The target is a HicA family addiction module toxin from Bacteria candidate phyla.

Target sequence: MPRITPIHWRKLLKVLEMEGAIVVGQTGDHIELKKPGAIRRLVVPRYKNIPVFIIENNLKTAGISRQRYFELLRKV

Starting nanobody, numbered sequentially along the chain like the target: DVQLVESGGGSVQAGGSLRLSCAASGKNFRIYDMGWFRQAPGKEREGVAAGLYRPGVAYYADSVKGRFTVSLDNAENTVYLQMNSLKPEDTALYYCAAYVGKDDDDDDEGDIAYWGQGTQVTVSS

All structures and binding effects here are computed predictions, and none has been tested by experiment.

## Round 1: Tyr59Asp

Is the Tyr59Asp variant predicted to bind the target less well than the starting design, our first incumbent?

Result: Yes, less well, so the incumbent stays.

The binder's Tyr59, in CDR2, lies against the target's helical residues Phe53, Ile54 and Asn57, and hydrogen-bonds to Asn58 and the Val43 backbone. With aspartate, no reliable binding arrangement emerges. A short, charged side chain probably cannot cover this partly hydrophobic surface.

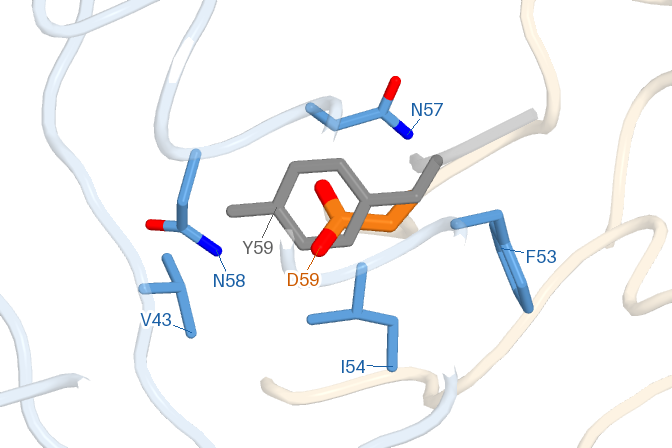
Tyr59Asp beside target Val43, Phe53, Ile54, Asn57 and Asn58, with the old side chain gray, the new one orange and target residues blue. In every panel, a dashed line is a polar contact in that particular model; the text follows the consensus of the predictions, so the two can differ.

## Round 2: Ile112Val

Would Ile112Val be expected to help or hurt the interaction?

Result: Neither, really, and the edit is not kept.

The binder's Ile112, in CDR3, has no consistent contact with the target, so removing a methyl group plausibly costs little. The variant's placement is uncertain, which limits what we can conclude.

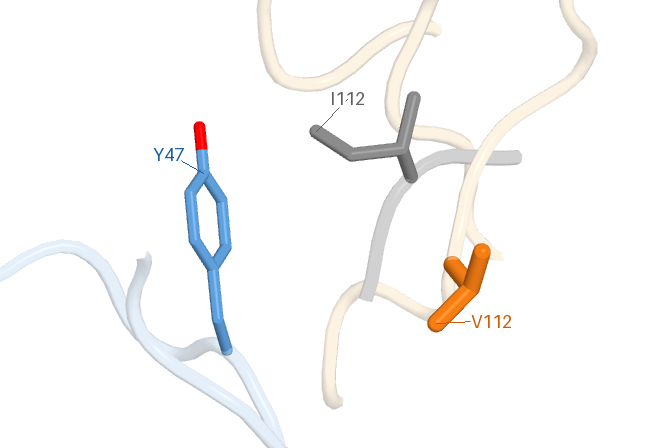
Ile112Val, shown with target Tyr47.

## Round 3: Ala50Trp

Should we expect the Ala50Trp variant to bind worse than the incumbent?

Result: Yes, worse, and it is set aside.

The binder's Ala50, in CDR2, touches the target's Phe53. Tryptophan is also hydrophobic, but the variant cannot be placed with confidence. Its large, rigid ring system may not fit the available space.

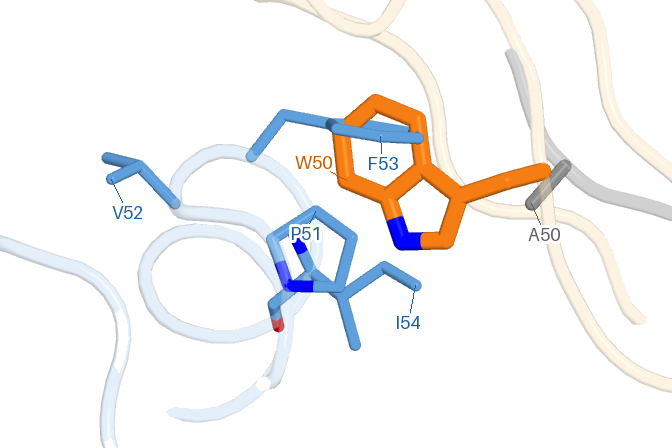
Ala50Trp laid onto the incumbent's pose, near target Pro51, Val52, Phe53 and Ile54.

## Round 4: Asp33Lys/Tyr99Arg

Does Asp33Lys/Tyr99Arg improve complementarity with the target?

Result: No, predicted binding worsens, and both edits are dropped.

The binder's Asp33, in CDR1, hydrogen-bonds to the target's His30 and Tyr47, while Tyr99, in CDR3, rests against that same tyrosine. The variant finds no dependable pose. Added positive charge may suit this basic target poorly, though we cannot apportion blame between the edits.

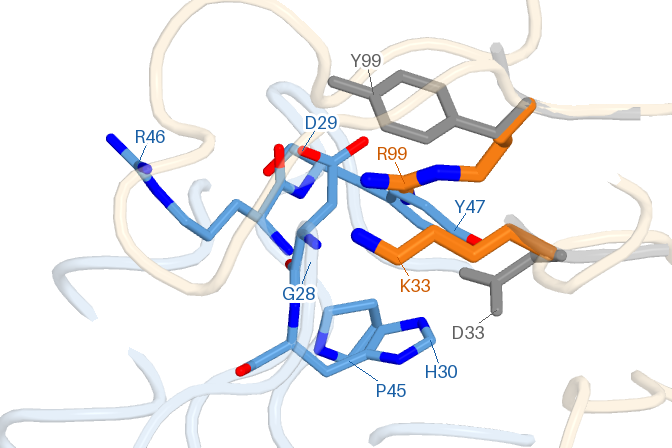
Asp33Lys/Tyr99Arg laid onto the incumbent's pose, near target Asp29, His30, Arg46 and Tyr47.

## Round 5: Leu52Phe/Gly110Ile

What is the verdict on Leu52Phe/Gly110Ile: a help, a hindrance, or neither?

Result: A predicted help, and this variant becomes the incumbent.

In the binder's CDR2, Leu52 contacts the target's His30 and Val43, whereas Phe52 meets His30 and Pro45. In CDR3, Gly110 has no stable partner, but Ile110 lies against the target's Asp29 and Tyr47 and forms backbone-to-backbone hydrogen bonds with Arg46 and Lys48.

Elsewhere, binder Phe37 gains target Phe53 and binder Tyr59 gains target Val43, while binder Asp111 leaves target Lys48. More buried surface and a paired backbone could both contribute, so the credit belongs to the edits together.

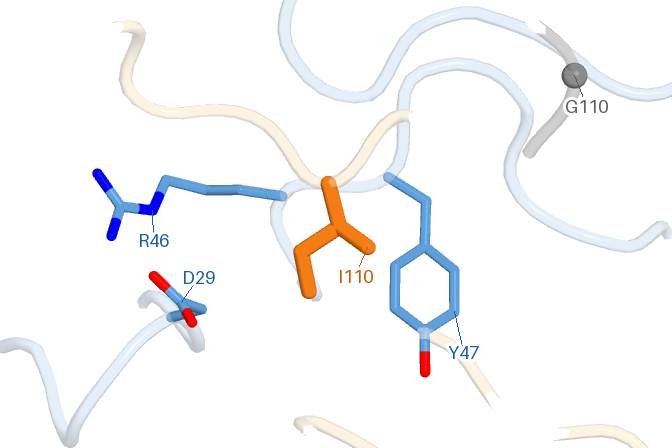
Gly110Ile near target Asp29, Arg46 and Tyr47, with the old binder laid onto the new pose.

## Round 6: Phe52Asn/Tyr59Ser

Is the Phe52Asn/Tyr59Ser variant predicted to bind less well than the incumbent?

Result: Yes, far less well, so we keep the incumbent.

The binder gives up the ring against the target's His30 and Pro45 and the ring spanning Val43, Phe53, Ile54 and Asn57. No convincing complex is modelled. The smaller, polar replacements probably leave too much of this surface uncovered.

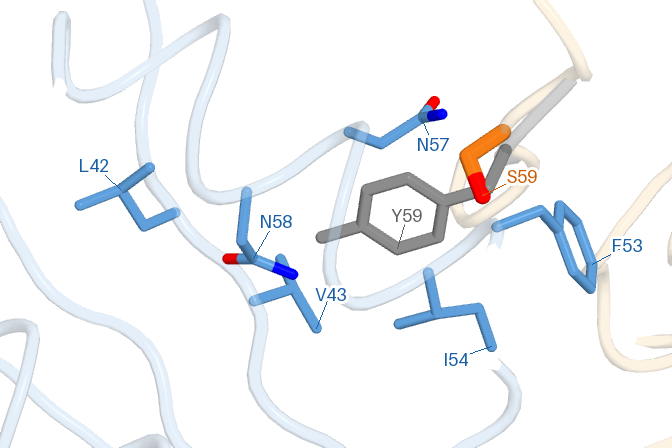
Tyr59Ser laid onto the incumbent's pose, near target Val43, Phe53, Ile54 and Asn57.

## Round 7: Glu109Gln

Would Glu109Gln be expected to help or hurt the interaction?

Result: Neither, really, and glutamate stays.

The binder's Glu109, in CDR3, hydrogen-bonds to the target's His8. Glutamine preserves that bond and also touches the target's Lys48. A neutral side chain of similar shape serves about as well, suggesting that the charge matters little.

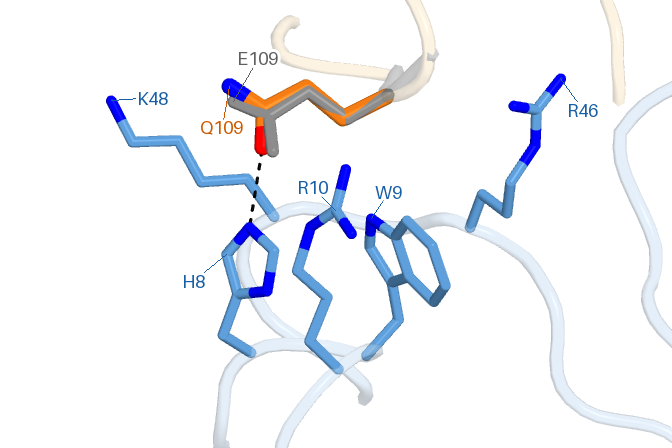
Glu109Gln among target His8, Trp9, Arg10, Arg46 and Lys48.

## Round 8: Ala50Ile

Should we expect the Ala50Ile variant to bind worse than the incumbent?

Result: No, it is predicted to bind far better, and it becomes the incumbent.

Where the binder's alanine reaches only the target's Phe53, isoleucine also reaches Tyr47 and Ile54. Binder Phe52 picks up target Val43, while binder Tyr59 loses target Phe53. Together with round 3, this suggests a hydrophobic space that alanine underfills, tryptophan overfills and isoleucine fits.

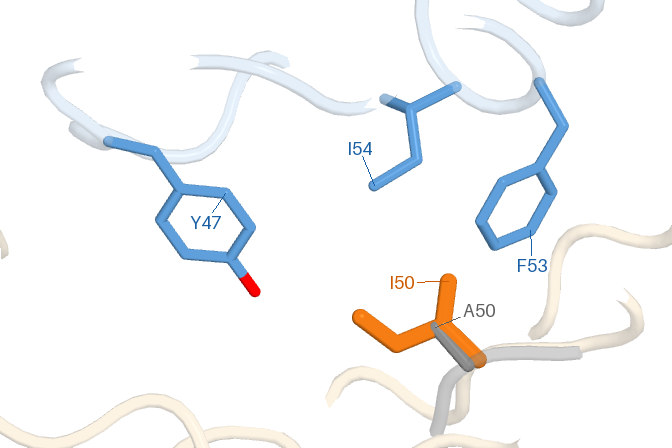
Ala50Ile beside target Tyr47, Phe53 and Ile54.

## Round 9: Asp33Asn

Does Asp33Asn improve complementarity with the target?

Result: No, predicted binding worsens greatly, and aspartate stays.

The binder's Asp33 hydrogen-bonds to the target's His30 and Tyr47, and with asparagine the pose becomes uncertain. Asparagine is nearly the same size, but it is neutral and replaces an accepting oxygen with a donor group. This site therefore seems to need the carboxylate itself.

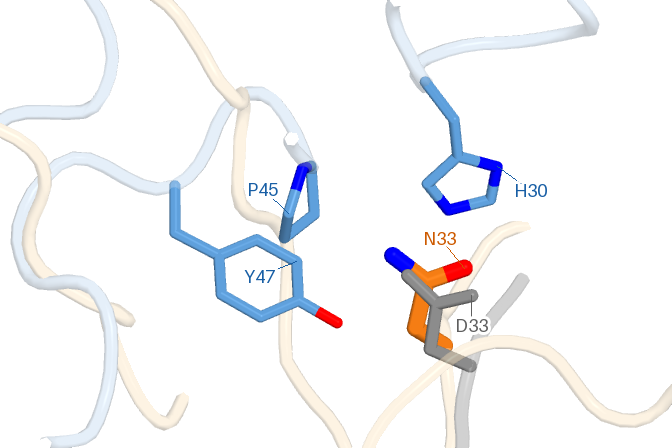
Asp33Asn laid onto the incumbent's pose, near target His30, Pro45 and Tyr47.

## Round 10: Pro55Ala/Tyr99Trp

How should we judge Pro55Ala/Tyr99Trp: a help, a hindrance, or neither?

Result: A help to predicted binding, and both edits are carried forward.

In the binder's CDR2, Pro55 has no lasting contact, whereas Ala55 touches the target's Glu32. Trp99 keeps tyrosine's contact with the target's Tyr47 and extends to Pro51. The target's Arg40 now meets binder Tyr59 and hydrogen-bonds to the backbone of binder Ala58, although a salt bridge from binder Asp108 to target Arg10 disappears.

Removing proline may let the loop settle, and the broader ring may cover more surface, but neither edit is tested alone.

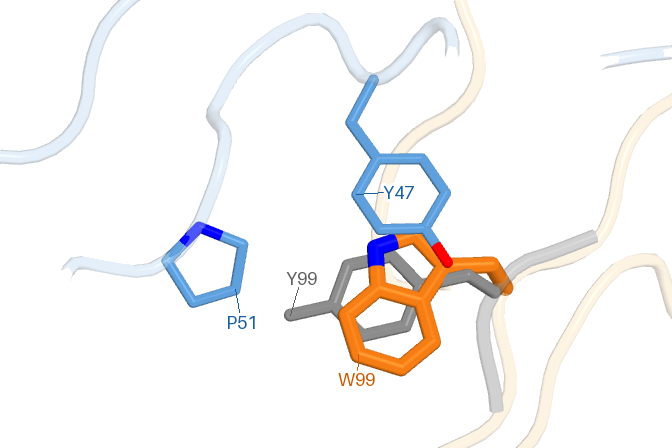
Tyr99Trp beside target Tyr47 and Pro51.

## Round 11: Asp33Ser/Phe52Gln

Is the Asp33Ser/Phe52Gln variant predicted to bind less well than the incumbent?

Result: Yes, much less well, and it is discarded.

The binder's Ser33 keeps a hydrogen bond to the target's Tyr47 but loses the one to His30. Phe52 sits firmly against the target's His30, Val43 and Pro45, whereas Gln52 only grazes its neighbours. Other contacts shift, with binder Ile50 leaving target Ile54. Both edits loosen the hold on the target's His30, which may explain the decline.

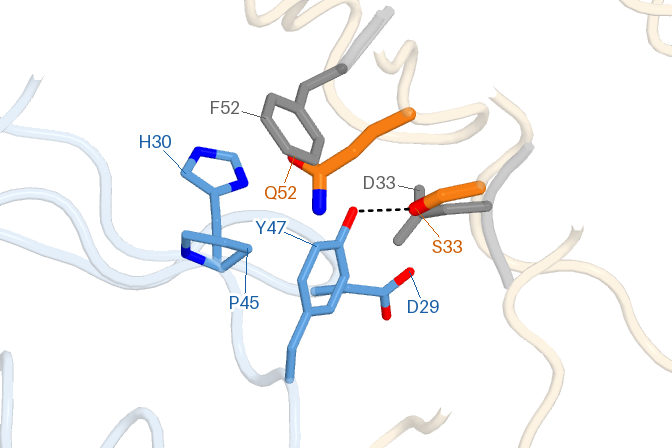
Asp33Ser/Phe52Gln near target Asp29, His30, Pro45 and Tyr47, with the old binder laid onto the new pose.

## Round 12: Asp33Tyr

Would Asp33Tyr be expected to help or hurt the interaction?

Result: Hurt, and badly, so the incumbent stands.

The binder's Tyr33 hydrogen-bonds to the target backbone at Asp29 and His30 and touches Pro45, but gives up aspartate's bond to Tyr47. Binder Phe52 also loses target His30, and binder Ile110 loses its backbone pairing with target Lys48. The new contacts apparently cannot repay the missing carboxylate and the disturbance around it.

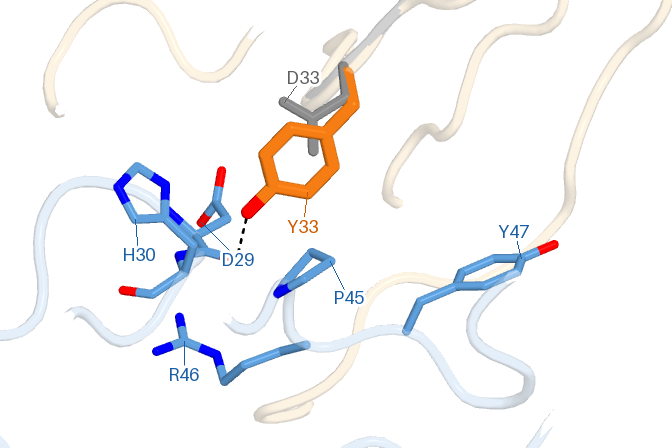
Asp33Tyr among target Asp29, His30, Pro45, Arg46 and Tyr47.

## Round 13: Phe52Tyr/Tyr59Phe

Should we expect the Phe52Tyr/Tyr59Phe variant to bind worse than the incumbent?

Result: Yes, far worse, and neither edit is kept.

The binder's Tyr52 retains phenylalanine's contacts with the target's His30, Val43 and Pro45. Phe59 still covers the target's Val43, Ile54 and Asn57 but lacks the hydrogen bonds to Asn58 and the Val43 backbone. CDR2 also releases the target's Arg40 and Glu32. The missing hydroxyl at 59 is a plausible cause, though the added one at 52 could also cost something.

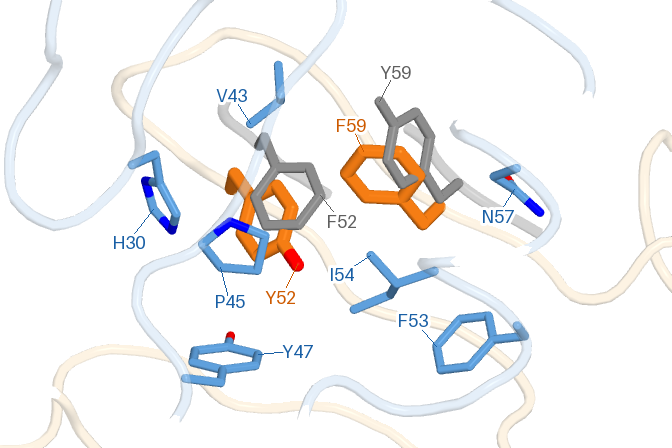
Phe52Tyr/Tyr59Phe near target His30, Val43, Pro45, Phe53, Ile54 and Asn57.

## Round 14: Tyr32Gly/Tyr59Asn

Does Tyr32Gly/Tyr59Asn improve complementarity with the target?

Result: No, predicted binding worsens, and the incumbent stays.

The binder's Tyr32, in CDR1, leans on the target's Asp29, a contact glycine loses. Asn59 touches the target's Phe53 and Ile54 and hydrogen-bonds to Asn57, but no longer reaches Arg40, Val43 or Asn58. Nearby contacts rearrange, apparently without making up for the lost rings.

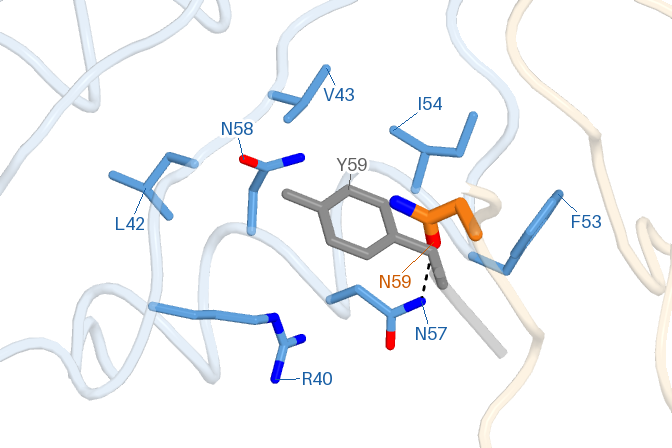
Tyr59Asn near target Arg40, Val43, Phe53, Ile54, Asn57 and Asn58.

## Round 15: Tyr32Phe/Arg54Phe

What is the verdict on Tyr32Phe/Arg54Phe: a help, a hindrance, or neither?

Result: A large predicted hindrance, and the pair is rejected.

The binder's Phe32 still touches the target's Asp29, and Phe54, in CDR2, touches the target's Thr27 just as arginine does. These local contacts do not explain the drop. The loss of neighbouring CDR2 contacts with the target's Glu32 and Arg40 hints at a shifted loop.

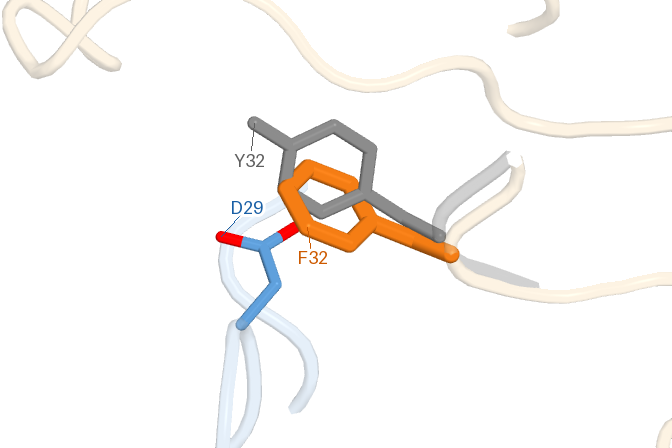
Tyr32Phe beside target Asp29.

## Round 16: Asp33Asn/Ala58Val

Is the Asp33Asn/Ala58Val variant predicted to bind less well than the incumbent?

Result: Yes, less well, so it is not adopted.

The binder's Asn33 merely brushes the target's Tyr47, without aspartate's hydrogen bonds to that residue and His30. Val58 preserves alanine's backbone bond to the target's Arg40, and binder Asp108 regains its salt bridge with target Arg10. Since Asp33Asn hurts by itself in round 9, it is the likelier cause.

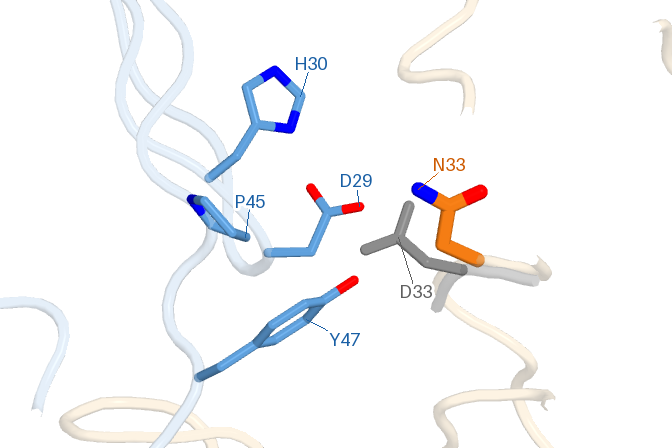
Asp33Asn near target Asp29, His30, Pro45 and Tyr47.

## Round 17: Tyr32Trp/Phe52Pro

Would Tyr32Trp/Phe52Pro be expected to help or hurt the interaction?

Result: Hurt, and the incumbent is unchanged.

The binder's Trp32 keeps the contact with the target's Asp29 and adds Arg46. Pro52 abandons the target's His30, Val43 and Pro45, and the binder's own Tyr53 moves in to cover them. This suggests that the patch favors a ring, though the rearrangement may carry a cost.

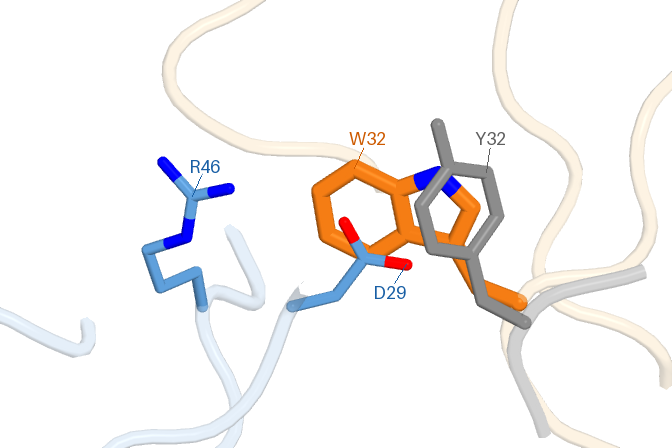
Tyr32Trp beside target Asp29 and Arg46.

## Round 18: Tyr59Phe/Glu109Leu

Should we expect the Tyr59Phe/Glu109Leu variant to bind worse than the incumbent?

Result: Yes, far worse, and both edits are dropped.

The binder's Phe59 keeps most of tyrosine's packing but again loses the hydrogen bonds to the target's Asn58 and Val43 backbone, and binder Ala58 releases target Arg40. Leu109 touches the target's Trp9 in place of Lys48. The echo of round 13 points toward the hydroxyl at 59, although Tyr59Phe is never tested alone.

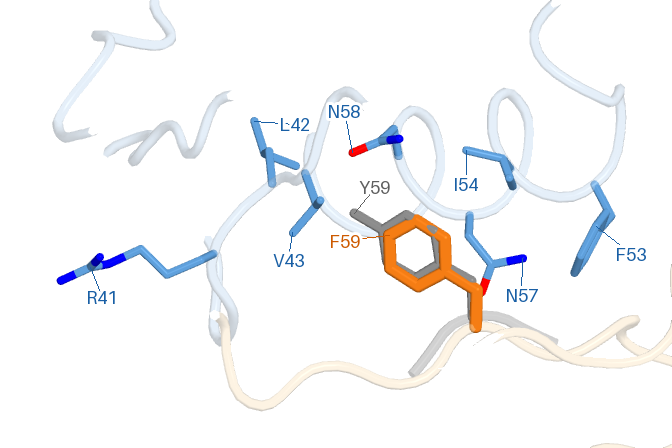
Tyr59Phe near target Val43, Phe53, Ile54, Asn57 and Asn58.

## What the target wants

The best design overall comes from round 10 and carries Ala50Ile/Leu52Phe/Pro55Ala/Tyr99Trp/Gly110Ile. It is predicted to bind far better than the starting nanobody, with a confidently modelled interface.

Final sequence: DVQLVESGGGSVQAGGSLRLSCAASGKNFRIYDMGWFRQAPGKEREGVAIGFYRAGVAYYADSVKGRFTVSLDNAENTVYLQMNSLKPEDTALYYCAAWVGKDDDDDDEIDIAYWGQGTQVTVSS

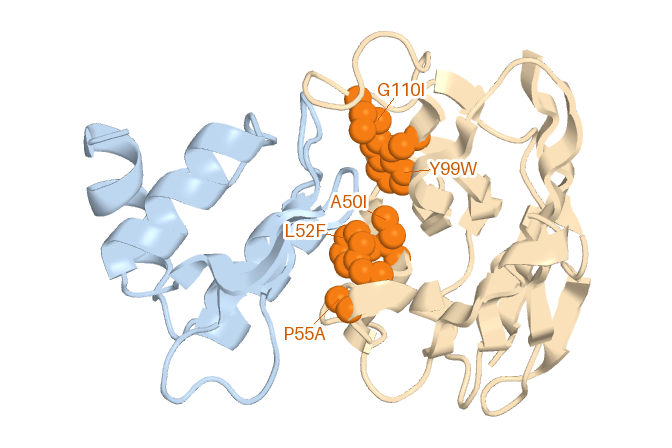
The final complex, with the target pale blue, the binder pale orange and the side chains that differ from the start as orange spheres.

The predictions favor a hydrophobic centre with precisely placed polar groups. The clearest preferences in the binder are aspartate at 33, bonding to the target's His30 and Tyr47, and a medium-sized hydrophobic residue, isoleucine, at 50 against the target's Phe53 and Ile54. Tyrosine at 59 offers both a ring for packing and a hydroxyl for hydrogen bonding around the target's Val43 and Asn58.

Evidence from paired edits also favors binder Phe52 over target His30, Val43 and Pro45, Ala55 beside target Glu32, Trp99 against target Tyr47 and Pro51, and Ile110 along the target's Tyr47 loop. Conservative edits at binder positions 109 and 112 appear neutral.

The predictions argue against replacing the binder's Asp33 or Tyr59, even with close relatives, against tryptophan at 50, and against trading the ring at 52 for a smaller polar side chain.